# Side-chain replacements in an antibody Fv against a Planctomycetota periplasmic protein

The target was a periplasmic protein from Planctomycetota, possibly a single domain of it.

Target sequence: MPLFDATLAERVGSAIQTNPYLSGRTLRFEAHEGRITLNGVVASYFQKQMAQEVLKRVEGVEQIENQLEVSWC

Starting Fv, numbered sequentially along each chain: VH: EVQLVQSGAEVKKPGASVKVSCKASGYTSTNAVMHWVRQAPGQGLEWIGGISPSSGYTFYRRKFQGRVTMTADTSTSTVYMELSSLRSEDTAVYYCARETSTTVSSLHYWGQGTLVTVSS VL: DVQVTQSPSSLSASVGDRVTITCRSSQSLLLLPFFNDLSWYLHKPGKAPQLLIYEVSNRASGVPDRFSGSGSGTDFTLTISSLQPEDFATYYCQQFFEDQATFGQGTKVEIK

Modelled complex:
């Protein structure tokens, strides 16, 4: 029932693009009324943790469902 | 609610290996990391390492590198921790613990613990 | 490796007392200056550890509001505003950084 939030999606996308730990990855997300669902593959547990820490600071993010898979490149 | 059920207590001789299992039931996130933590008698908590069950990716505390192996069997929702070349100081209660998909690196769910005793 | 040091290592207190435990991390996150992935756990003999606080200040589900966490950078604090009989336990802080988790040495809270 949460609606898609295009402005939040732009802020989240920008945060990913500008972060040196995340910008080289093909990460997917959906933004619905403060909830971010994050999918994709990262190369280390630290990168998964970093995605959480970076995105939870974005204005309007209230909860992150972190479904990133940690796997070797 | 997630429940983590571990295998029973083990008694081992120095130089042997032990393999402890941790079965998750209830809610399970496909990508949540399972961690292992131990406590030796009279000591604090010590993190051993973690495993992503879906990919098999592992990362270990450096002091255990080379002695610990973690594996996962996703068909049974079970994670294993094997510690080799056992010493008396490896006597401890071993816990599996799991994060949630909404928080990373925080250990929300804990198994009941498995006592491993290493003695001659 | 990141090391985290707790203070004090033990304390004696009475029911109703305010208790403060500090945790200091050896790691400054110069590239990520407010990466505050610090958690607090309660541990009683014969029981599994219990998460109290995650991400510095968030109470885990079911944790009473007498428990609070604060801090940033390298210095973090757990406060129990009014100690209860069930709060006599050992408390651990924990930090994750660069695929390594480190627990503090523990703070044993004993009845006076």
């Amino acid at each position: 029932m949460p609606l898609f939030d295009a402005t939040l999606a732009e802020r989240v996308g920008s945060a990913i693009q500008t972060n040196p730990y995340l910008s080289g990855r093909t990460l997917r997300f959906e933004a619905h009324e403060g909830r971010i669902t994050l999918n994709g593959v990262v190369a280390s547990y630290f990168q998964k943790q970093m995605a959480q820490e970076v995105l939870k600071r974005v204005e309007g993010v209230e909860q992150i469902e972190n479904q990133l898979e940690v796997s070797w490149c | 609610e997630v429940q983590l059920v571990q295998s029973g207590a083990e008694v081992k001789k120095p130089g042997a290996s032990v393999k402890v299992s941790c079965k998750a039931s209830g809610y399970t996130s496909t990508n949540a990391v399972m961690h292992w933590v131990r406590q030796a008698p009279g000591q604090g908590l010590e993190w051993i390492g973690g495993i992503s069950p879906s990919s098999g990716y592992t990362f270990y505390r450096r002091k255990f590198q080379g002695r610990v192996t973690m594996t996962a069997d996703t068909s049974t929702s079970t994670v294993y921790m094997e510690l080799s070349s056992l010493r008396s100081e490896d006597t401890a209660v071993y816990y599996c613990a799991r994060e949630t998909s909404t928080t990373v690196s925080s250990l929300h769910y804990w198994g009941q613990g498995t006592l491993v005793t290493v003695s001659s | 490796d990141v090391q985290v040091t707790q203070s004090p290592s033990s304390l004696s207190a009475s029911v109703g007392d305010r208790v403060t435990i500090t945790c200091r991390s050896s790691q400054s996150l110069l590239l990520l200056p407010f990466f505050n992935d610090l958690s607090w756990y309660l541990h009683k003999p014969g029981k599994a550890p219990q998460l109290l606080i995650y991400e510095v200040s968030n109470r885990a589900s079911g944790v009473p509001d007498r428990f609070s966490g604060s801090g940033s950078g390298t210095d973090f604090t757990l406060t129990i505003s009014s100690l209860q009989p069930e709060d006599f336990a050992t408390y651990y802080c924990q930090q994750f950084f660069e695929d390594q988790a480190t627990f503090g040495q523990g703070t044993k809270v004993e009845i006076k």

All structures and binding effects here were model predictions, and experiments might show otherwise.

## Heavy-chain F59->Y and light-chain F35->Y

Heavy-chain F59 rested against target Y45, and light-chain F35 against target F46, Q49, M50 and E53. Carrying tyrosine at both positions, the candidate was probably a far weaker binder than the starting design, which remained the baseline.

Heavy-chain Y59 added contact with target V70. Light-chain Y35 hydrogen-bonded to target Q49 but left F46 and M50, suggesting that its hydroxyl suited this nonpolar patch poorly.

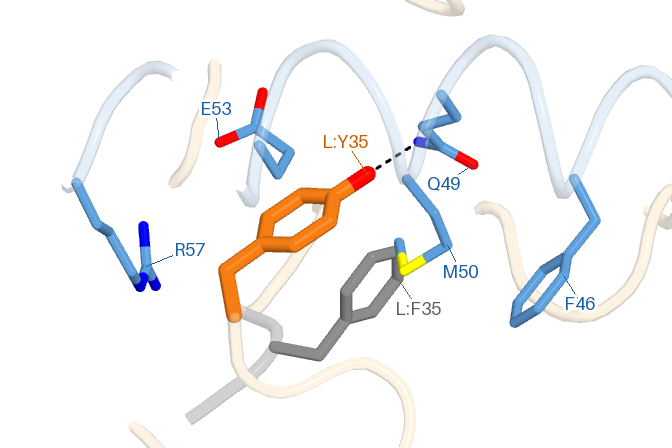
Light-chain F35->Y, with the old side chain gray, the new one orange, and target F46, Q49, M50 and E53 blue. Each close-up shows one of several predicted models, with close polar atoms joined by dashes; the text goes by what most predictions agree on, which may be fewer bonds.

## Heavy-chain N31->R and light-chain E98->K

Heavy-chain N31 hydrogen-bonded to target K48 and Q67 and lay along Q67, L68 and E69; light-chain E98 touched target F46. The replacements likely made the binder tighter, and both entered the baseline.

Heavy-chain R31 kept all those contacts except target L68, while light-chain K98 still touched target F46. Heavy-chain H35 gained a hydrogen bond to target Y45. Positive charge near target E69 may have helped, although neither replacement was tested alone.

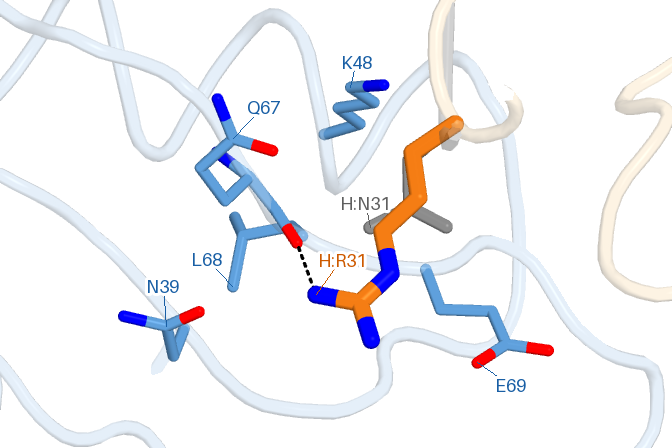
Heavy-chain N31->R with target K48, Q67, L68 and E69.

## Heavy-chain A32->V and S101->T

Heavy-chain A32 grazed target K48, while heavy-chain S101 hydrogen-bonded to target E65 and, backbone to backbone, to N66. In this variant, predicted binding was about as strong as in the baseline, which was retained.

The valine remained peripheral. The threonine touched target E65 without a hydrogen bond but preserved the backbone pairing, which needs no particular side chain.

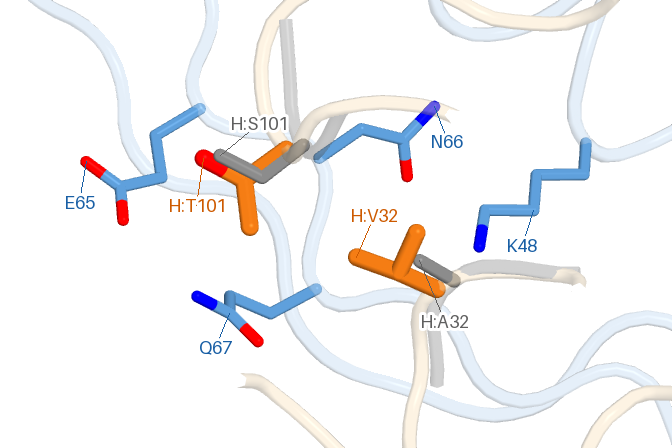
Heavy-chain S101->T and A32->V with target K48, E65, N66 and Q67.

## Heavy-chain S101->T and light-chain A101->G

Heavy-chain S101, bonded to target E65 and N66, was replaced alongside light-chain A101, which had no lasting target contact. Carrying both replacements, the candidate probably bound much like the baseline, and neither was kept.

Here the threonine made both hydrogen bonds, consistent with its hydroxyl standing in for that of serine. The glycine stayed out of contact.

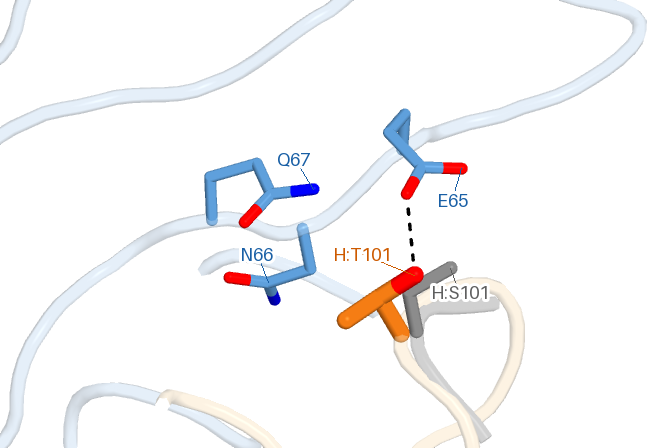
Heavy-chain S101->T with target E65, N66 and Q67.

## Heavy-chain E99->I and T103->Y

Heavy-chain E99 lay against target Y45 and hydrogen-bonded to it; heavy-chain T103 only brushed target Q52. These replacements likely made the binder far looser than the baseline and were discarded.

Neither new side chain held a target contact. Isoleucine cannot accept a hydrogen bond from a tyrosine hydroxyl, a plausible cost, though the bulky new tyrosine may also have disturbed the loop.

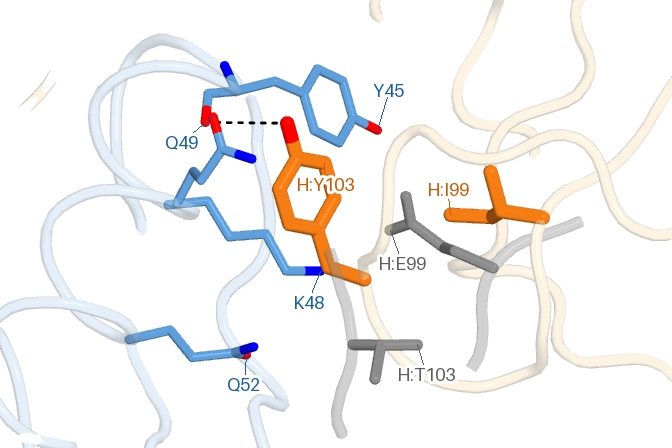
Heavy-chain E99->I and T103->Y with target Y45, K48, Q49 and Q52.

## Heavy-chain Y57->I and light-chain F35->H

Heavy-chain Y57 covered target V70, S71 and W72, and light-chain F35 met target Q49 and E53. In this variant, modelled binding was far weaker, so the baseline stood.

The isoleucine reached the same residues, whereas the histidine lost steady contact. A smaller, more polar ring probably fitted the target helix poorly, and isoleucine may have been an imperfect substitute for a flat aromatic surface.

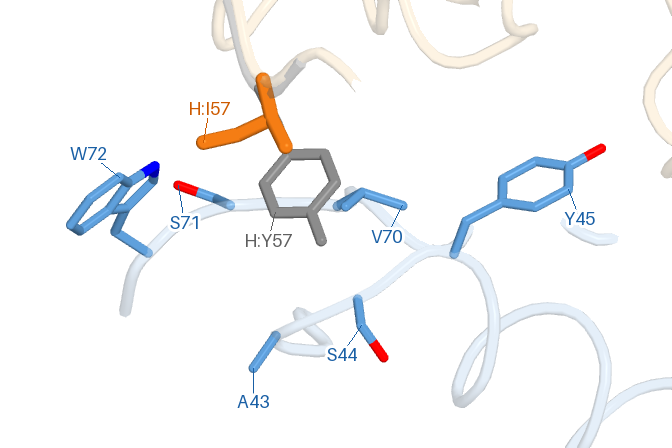
Heavy-chain Y57->I with target V70, S71 and W72.

## Heavy-chain T103->G and light-chain D99->N

Heavy-chain T103 skimmed target Q52. Light-chain D99 touched target Y45 and F46 and hydrogen-bonded to the latter's backbone. Carrying these replacements, the candidate was probably a much weaker binder than the baseline and was dropped.

The asparagine kept the hydrogen bond but lost the packing, and the glycine made no lasting contact. Greater loop flexibility or the missing negative charge could have been responsible.

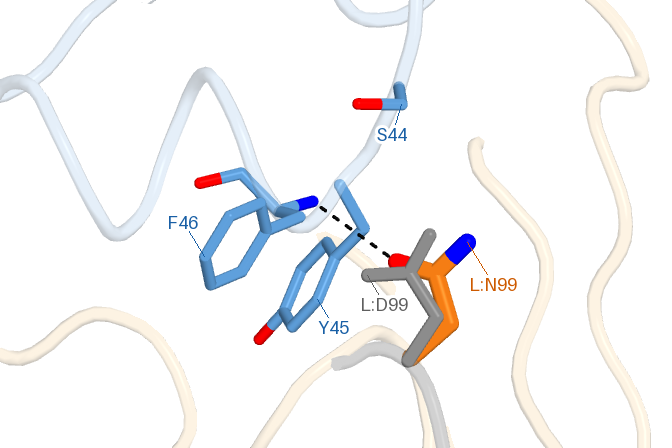
Light-chain D99->N with target S44, Y45 and F46.

## Heavy-chain T58->V and light-chain F96->W

Heavy-chain T58 scarcely reached target W72, while light-chain F96 leaned on target Y45. The replacements likely made the binder neither tighter nor looser, leaving the baseline unchanged.

The valine stayed marginal and the tryptophan still met target Y45, so this light-chain site apparently had room for a larger ring.

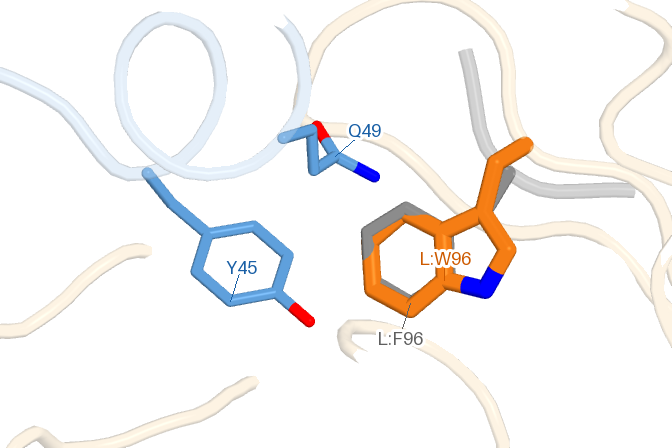
Light-chain F96->W with target Y45 and Q49.

## Heavy-chain Y57->K and light-chain K98->G

Heavy-chain Y57 lay across target V70, S71 and W72, and light-chain K98 against target F46. In this variant, predicted binding was weaker than in the baseline, and the pair was set aside.

Heavy-chain K57 kept those contacts and hydrogen-bonded to the backbone of target A43, but the glycine hardly reached target F46. The new bond presumably could not offset losing an aromatic ring, the light-chain packing, or both.

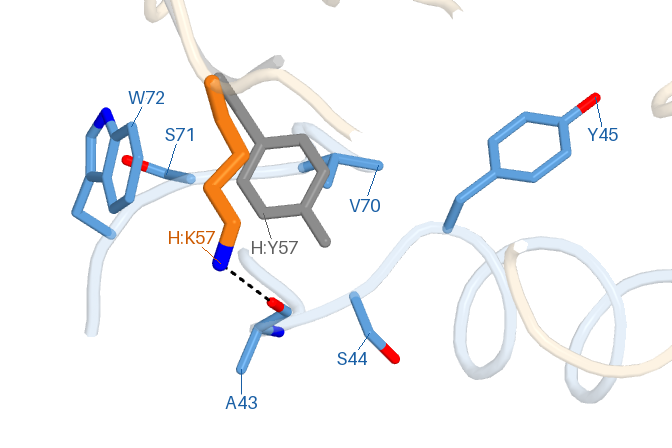
Heavy-chain Y57->K with target A43, V70, S71 and W72.

## Heavy-chain S101->T and light-chain P33->E

Heavy-chain S101 bonded to target E65 and N66; light-chain P33 had no stable target contact. Carrying both replacements, the candidate was probably a stronger binder, and it became the baseline.

The threonine kept both bonds and the glutamate made no steady contact, so the contacts did not explain the gain. Threonine had appeared neutral in earlier pairings, hinting at an effect of light-chain loop shape or charge, but P33->E was never isolated.

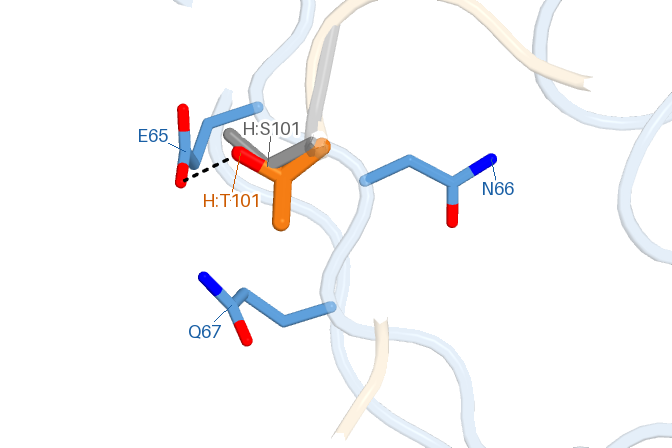
Heavy-chain S101->T beside target E65, N66 and Q67.

## Heavy-chain E99->F and light-chain L32->V

Heavy-chain E99 hydrogen-bonded to target Y45, and light-chain L32 nestled among target Y21, M50, E53 and V54. The replacements likely made the binder far looser than the baseline and were rejected.

The phenylalanine lost contact, as isoleucine had, again suggesting that target Y45 needed a polar partner there. The shorter valine reached only target E53, giving up hydrophobic packing.

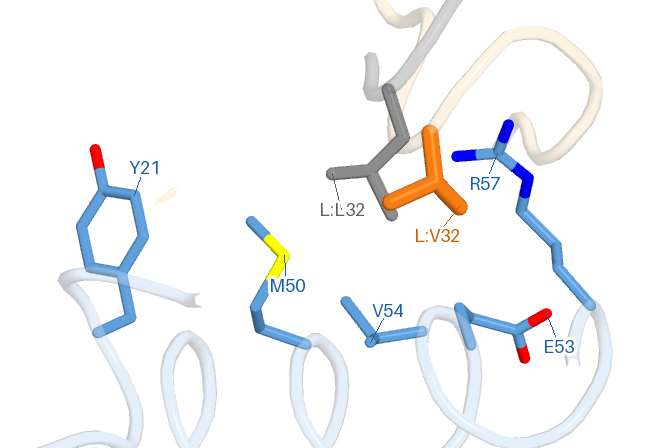
Light-chain L32->V with target Y21, M50, E53 and V54.

## Heavy-chain Y57->K and T101->S

Heavy-chain Y57 contacted target V70, S71 and W72, while heavy-chain T101 bonded to target E65 and N66. In this variant, computed binding was weaker, and the baseline was retained.

The serine preserved both bonds, and the lysine again added one to the backbone of target A43. Since serine and threonine had behaved similarly, loss of the tyrosine ring was the likelier cause.

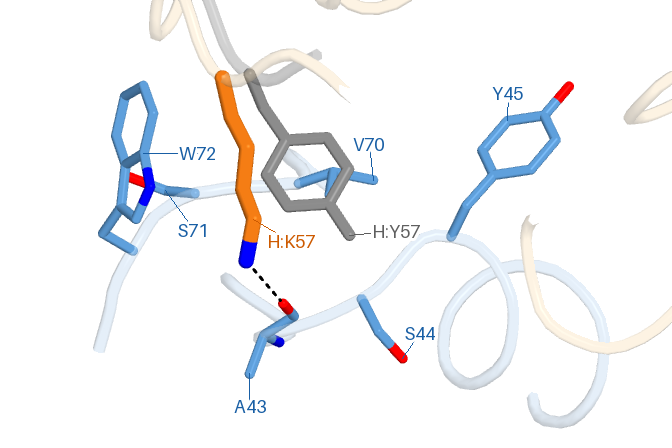
Heavy-chain Y57->K beside target A43, V70, S71 and W72.

## Heavy-chain A32->V and light-chain L29->D

Neither heavy-chain A32 nor light-chain L29 touched the target consistently in the baseline. Carrying these replacements, the candidate was probably a stronger binder, and both were carried forward.

The new residues also stayed out of contact. Elsewhere, heavy-chain Y57 gained a hydrogen bond to the backbone of target Y45 and heavy-chain T102 reached target I64, while some light-chain packing disappeared. Any benefit was presumably indirect, perhaps through loop positioning.

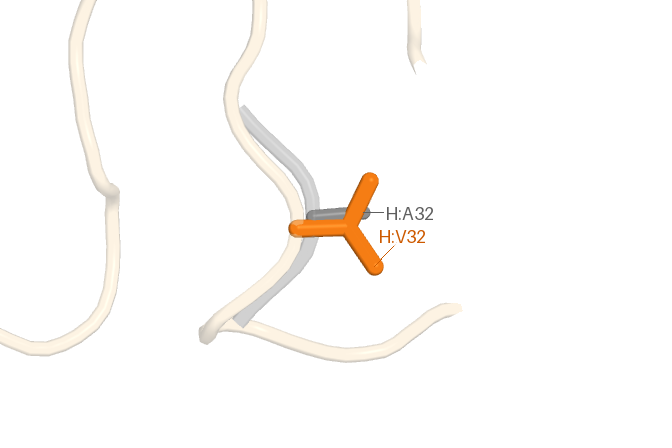
Heavy-chain A32->V, with no target residue near enough to show.

## Heavy-chain S55->N and Y57->R

Heavy-chain S55 touched target E69 and S71 and bonded to the V70 backbone. Heavy-chain Y57 spanned target S44, V70, S71 and W72 and bonded to the Y45 backbone. The replacements likely made the binder far looser, so the baseline stood.

The asparagine traded its packing for a hydrogen bond to target E69, and the arginine retained only target V70 and W72. Poorer surface fit apparently outweighed the added bond.

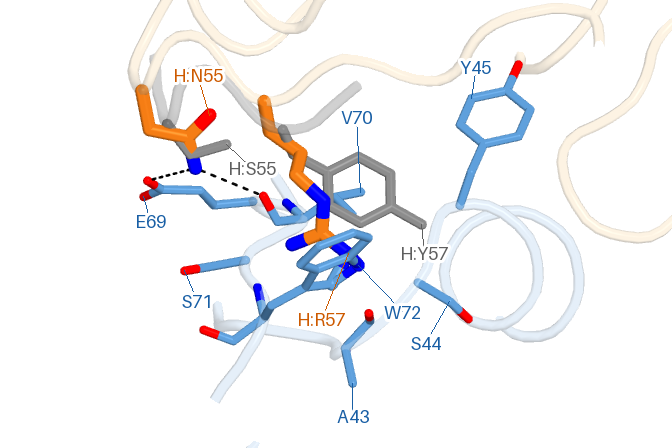
Heavy-chain Y57->R and S55->N with target S44, Y45 and E69 through W72.

## Heavy-chain R31->N and light-chain K98->A

Heavy-chain R31 now formed a salt bridge with target E69, besides bonding to K48 and Q67. Light-chain K98 rested on target F46. In this variant, predicted binding was weaker than in the baseline, and neither replacement was adopted.

The asparagine kept the hydrogen bonds without the salt bridge, and the alanine only grazed target F46. Lost charge pairing and shortened reach were both plausible causes.

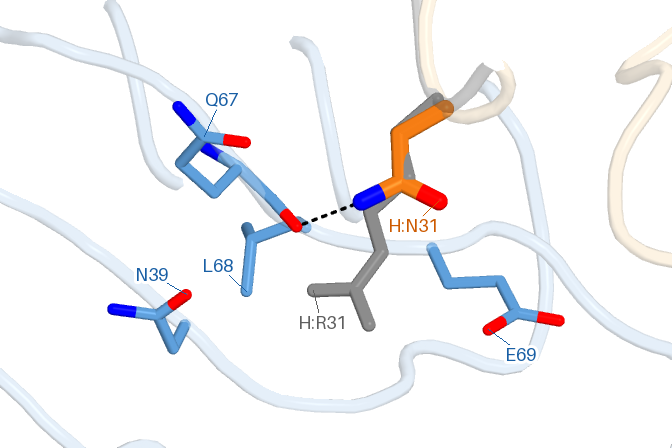
Heavy-chain R31->N with target N39, Q67, L68 and E69.

## Heavy-chain S55->M and Y57->I

Heavy-chain S55 and Y57 together covered target E69 through W72, bonding respectively to the backbones of target V70 and Y45. Carrying methionine and isoleucine, the candidate was probably a far weaker binder than the baseline and was discarded.

The methionine made only glancing contact, and the isoleucine kept target V70, S71 and W72 but lost S44. Both backbone bonds vanished with the hydroxyls, which likely contributed.

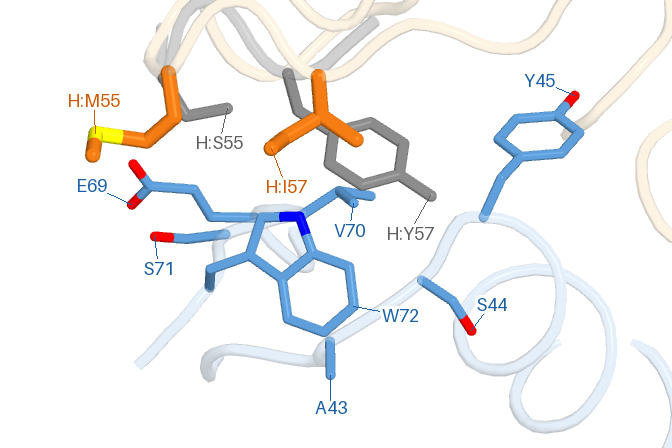
Heavy-chain Y57->I and S55->M with target S44, Y45 and E69 through W72.

## Light-chain F34->I and F35->Y

Light-chain F34 lay against target M50, E53, V54 and R57, and light-chain F35 against target F46, Q49, M50 and E53. The replacements likely made the binder looser than the baseline and were not kept.

The isoleucine retained only a backbone hydrogen bond to target R57, and the tyrosine again missed target M50. Reduced coverage of the helix's nonpolar face was the probable cost.

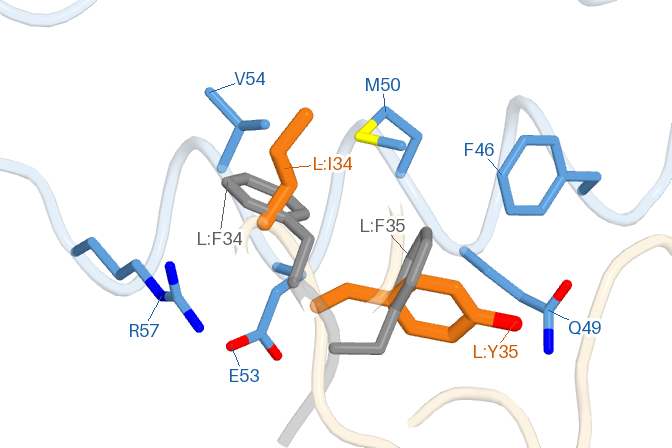
Light-chain F35->Y and F34->I with target F46, Q49, M50, E53, V54 and R57.

## The resulting design

The best design combined heavy-chain N31->R, A32->V and S101->T with light-chain L29->D, P33->E and E98->K. It was predicted to bind far better than the starting Fv, with a confidently modelled interface.

Final sequence: VH: EVQLVQSGAEVKKPGASVKVSCKASGYTSTRVVMHWVRQAPGQGLEWIGGISPSSGYTFYRRKFQGRVTMTADTSTSTVYMELSSLRSEDTAVYYCARETTTTVSSLHYWGQGTLVTVSS VL: DVQVTQSPSSLSASVGDRVTITCRSSQSDLLLEFFNDLSWYLHKPGKAPQLLIYEVSNRASGVPDRFSGSGSGTDFTLTISSLQPEDFATYYCQQFFKDQATFGQGTKVEIK

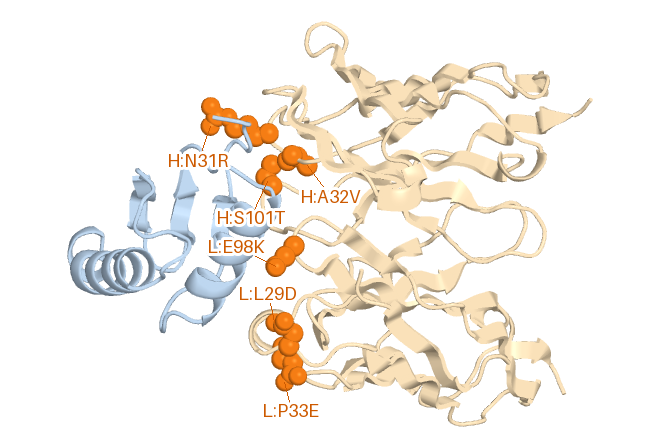
The final complex, with the target pale blue, the binder pale orange, and side chains that differ from the start as orange spheres.

## What the target wanted from a binder

Because replacements came in pairs, preferences at single positions remained inferences. Around target Y45, the predictions favored a hydrogen-bond acceptor, heavy-chain E99, amid nonpolar packing from heavy-chain V33 and F59 and light-chain F96, where tryptophan was also tolerated. Along the same target helix, they favored phenylalanines at light-chain 34 and 35, and a side chain at light-chain 98 long enough to reach target F46.

Along target E65 through W72, the predictions favored four heavy-chain features: arginine at 31 near target E69, a small hydroxyl residue at 55, tyrosine at 57, and threonine or serine at 101, paired with the backbone of target N66. Acidic residues at light-chain 29 and 33 accompanied predicted gains without steadily touching the target.

The predictions disfavored candidates with hydrophobic residues at heavy-chain 99, larger ones at heavy-chain 55, nonaromatic ones at heavy-chain 57, or polar rings at light-chain 35. Those that shortened light-chain L32, neutralized light-chain D99 or replaced heavy-chain T103 also fared poorly. An added hydrogen bond repeatedly failed to rescue a candidate that had given up aromatic packing.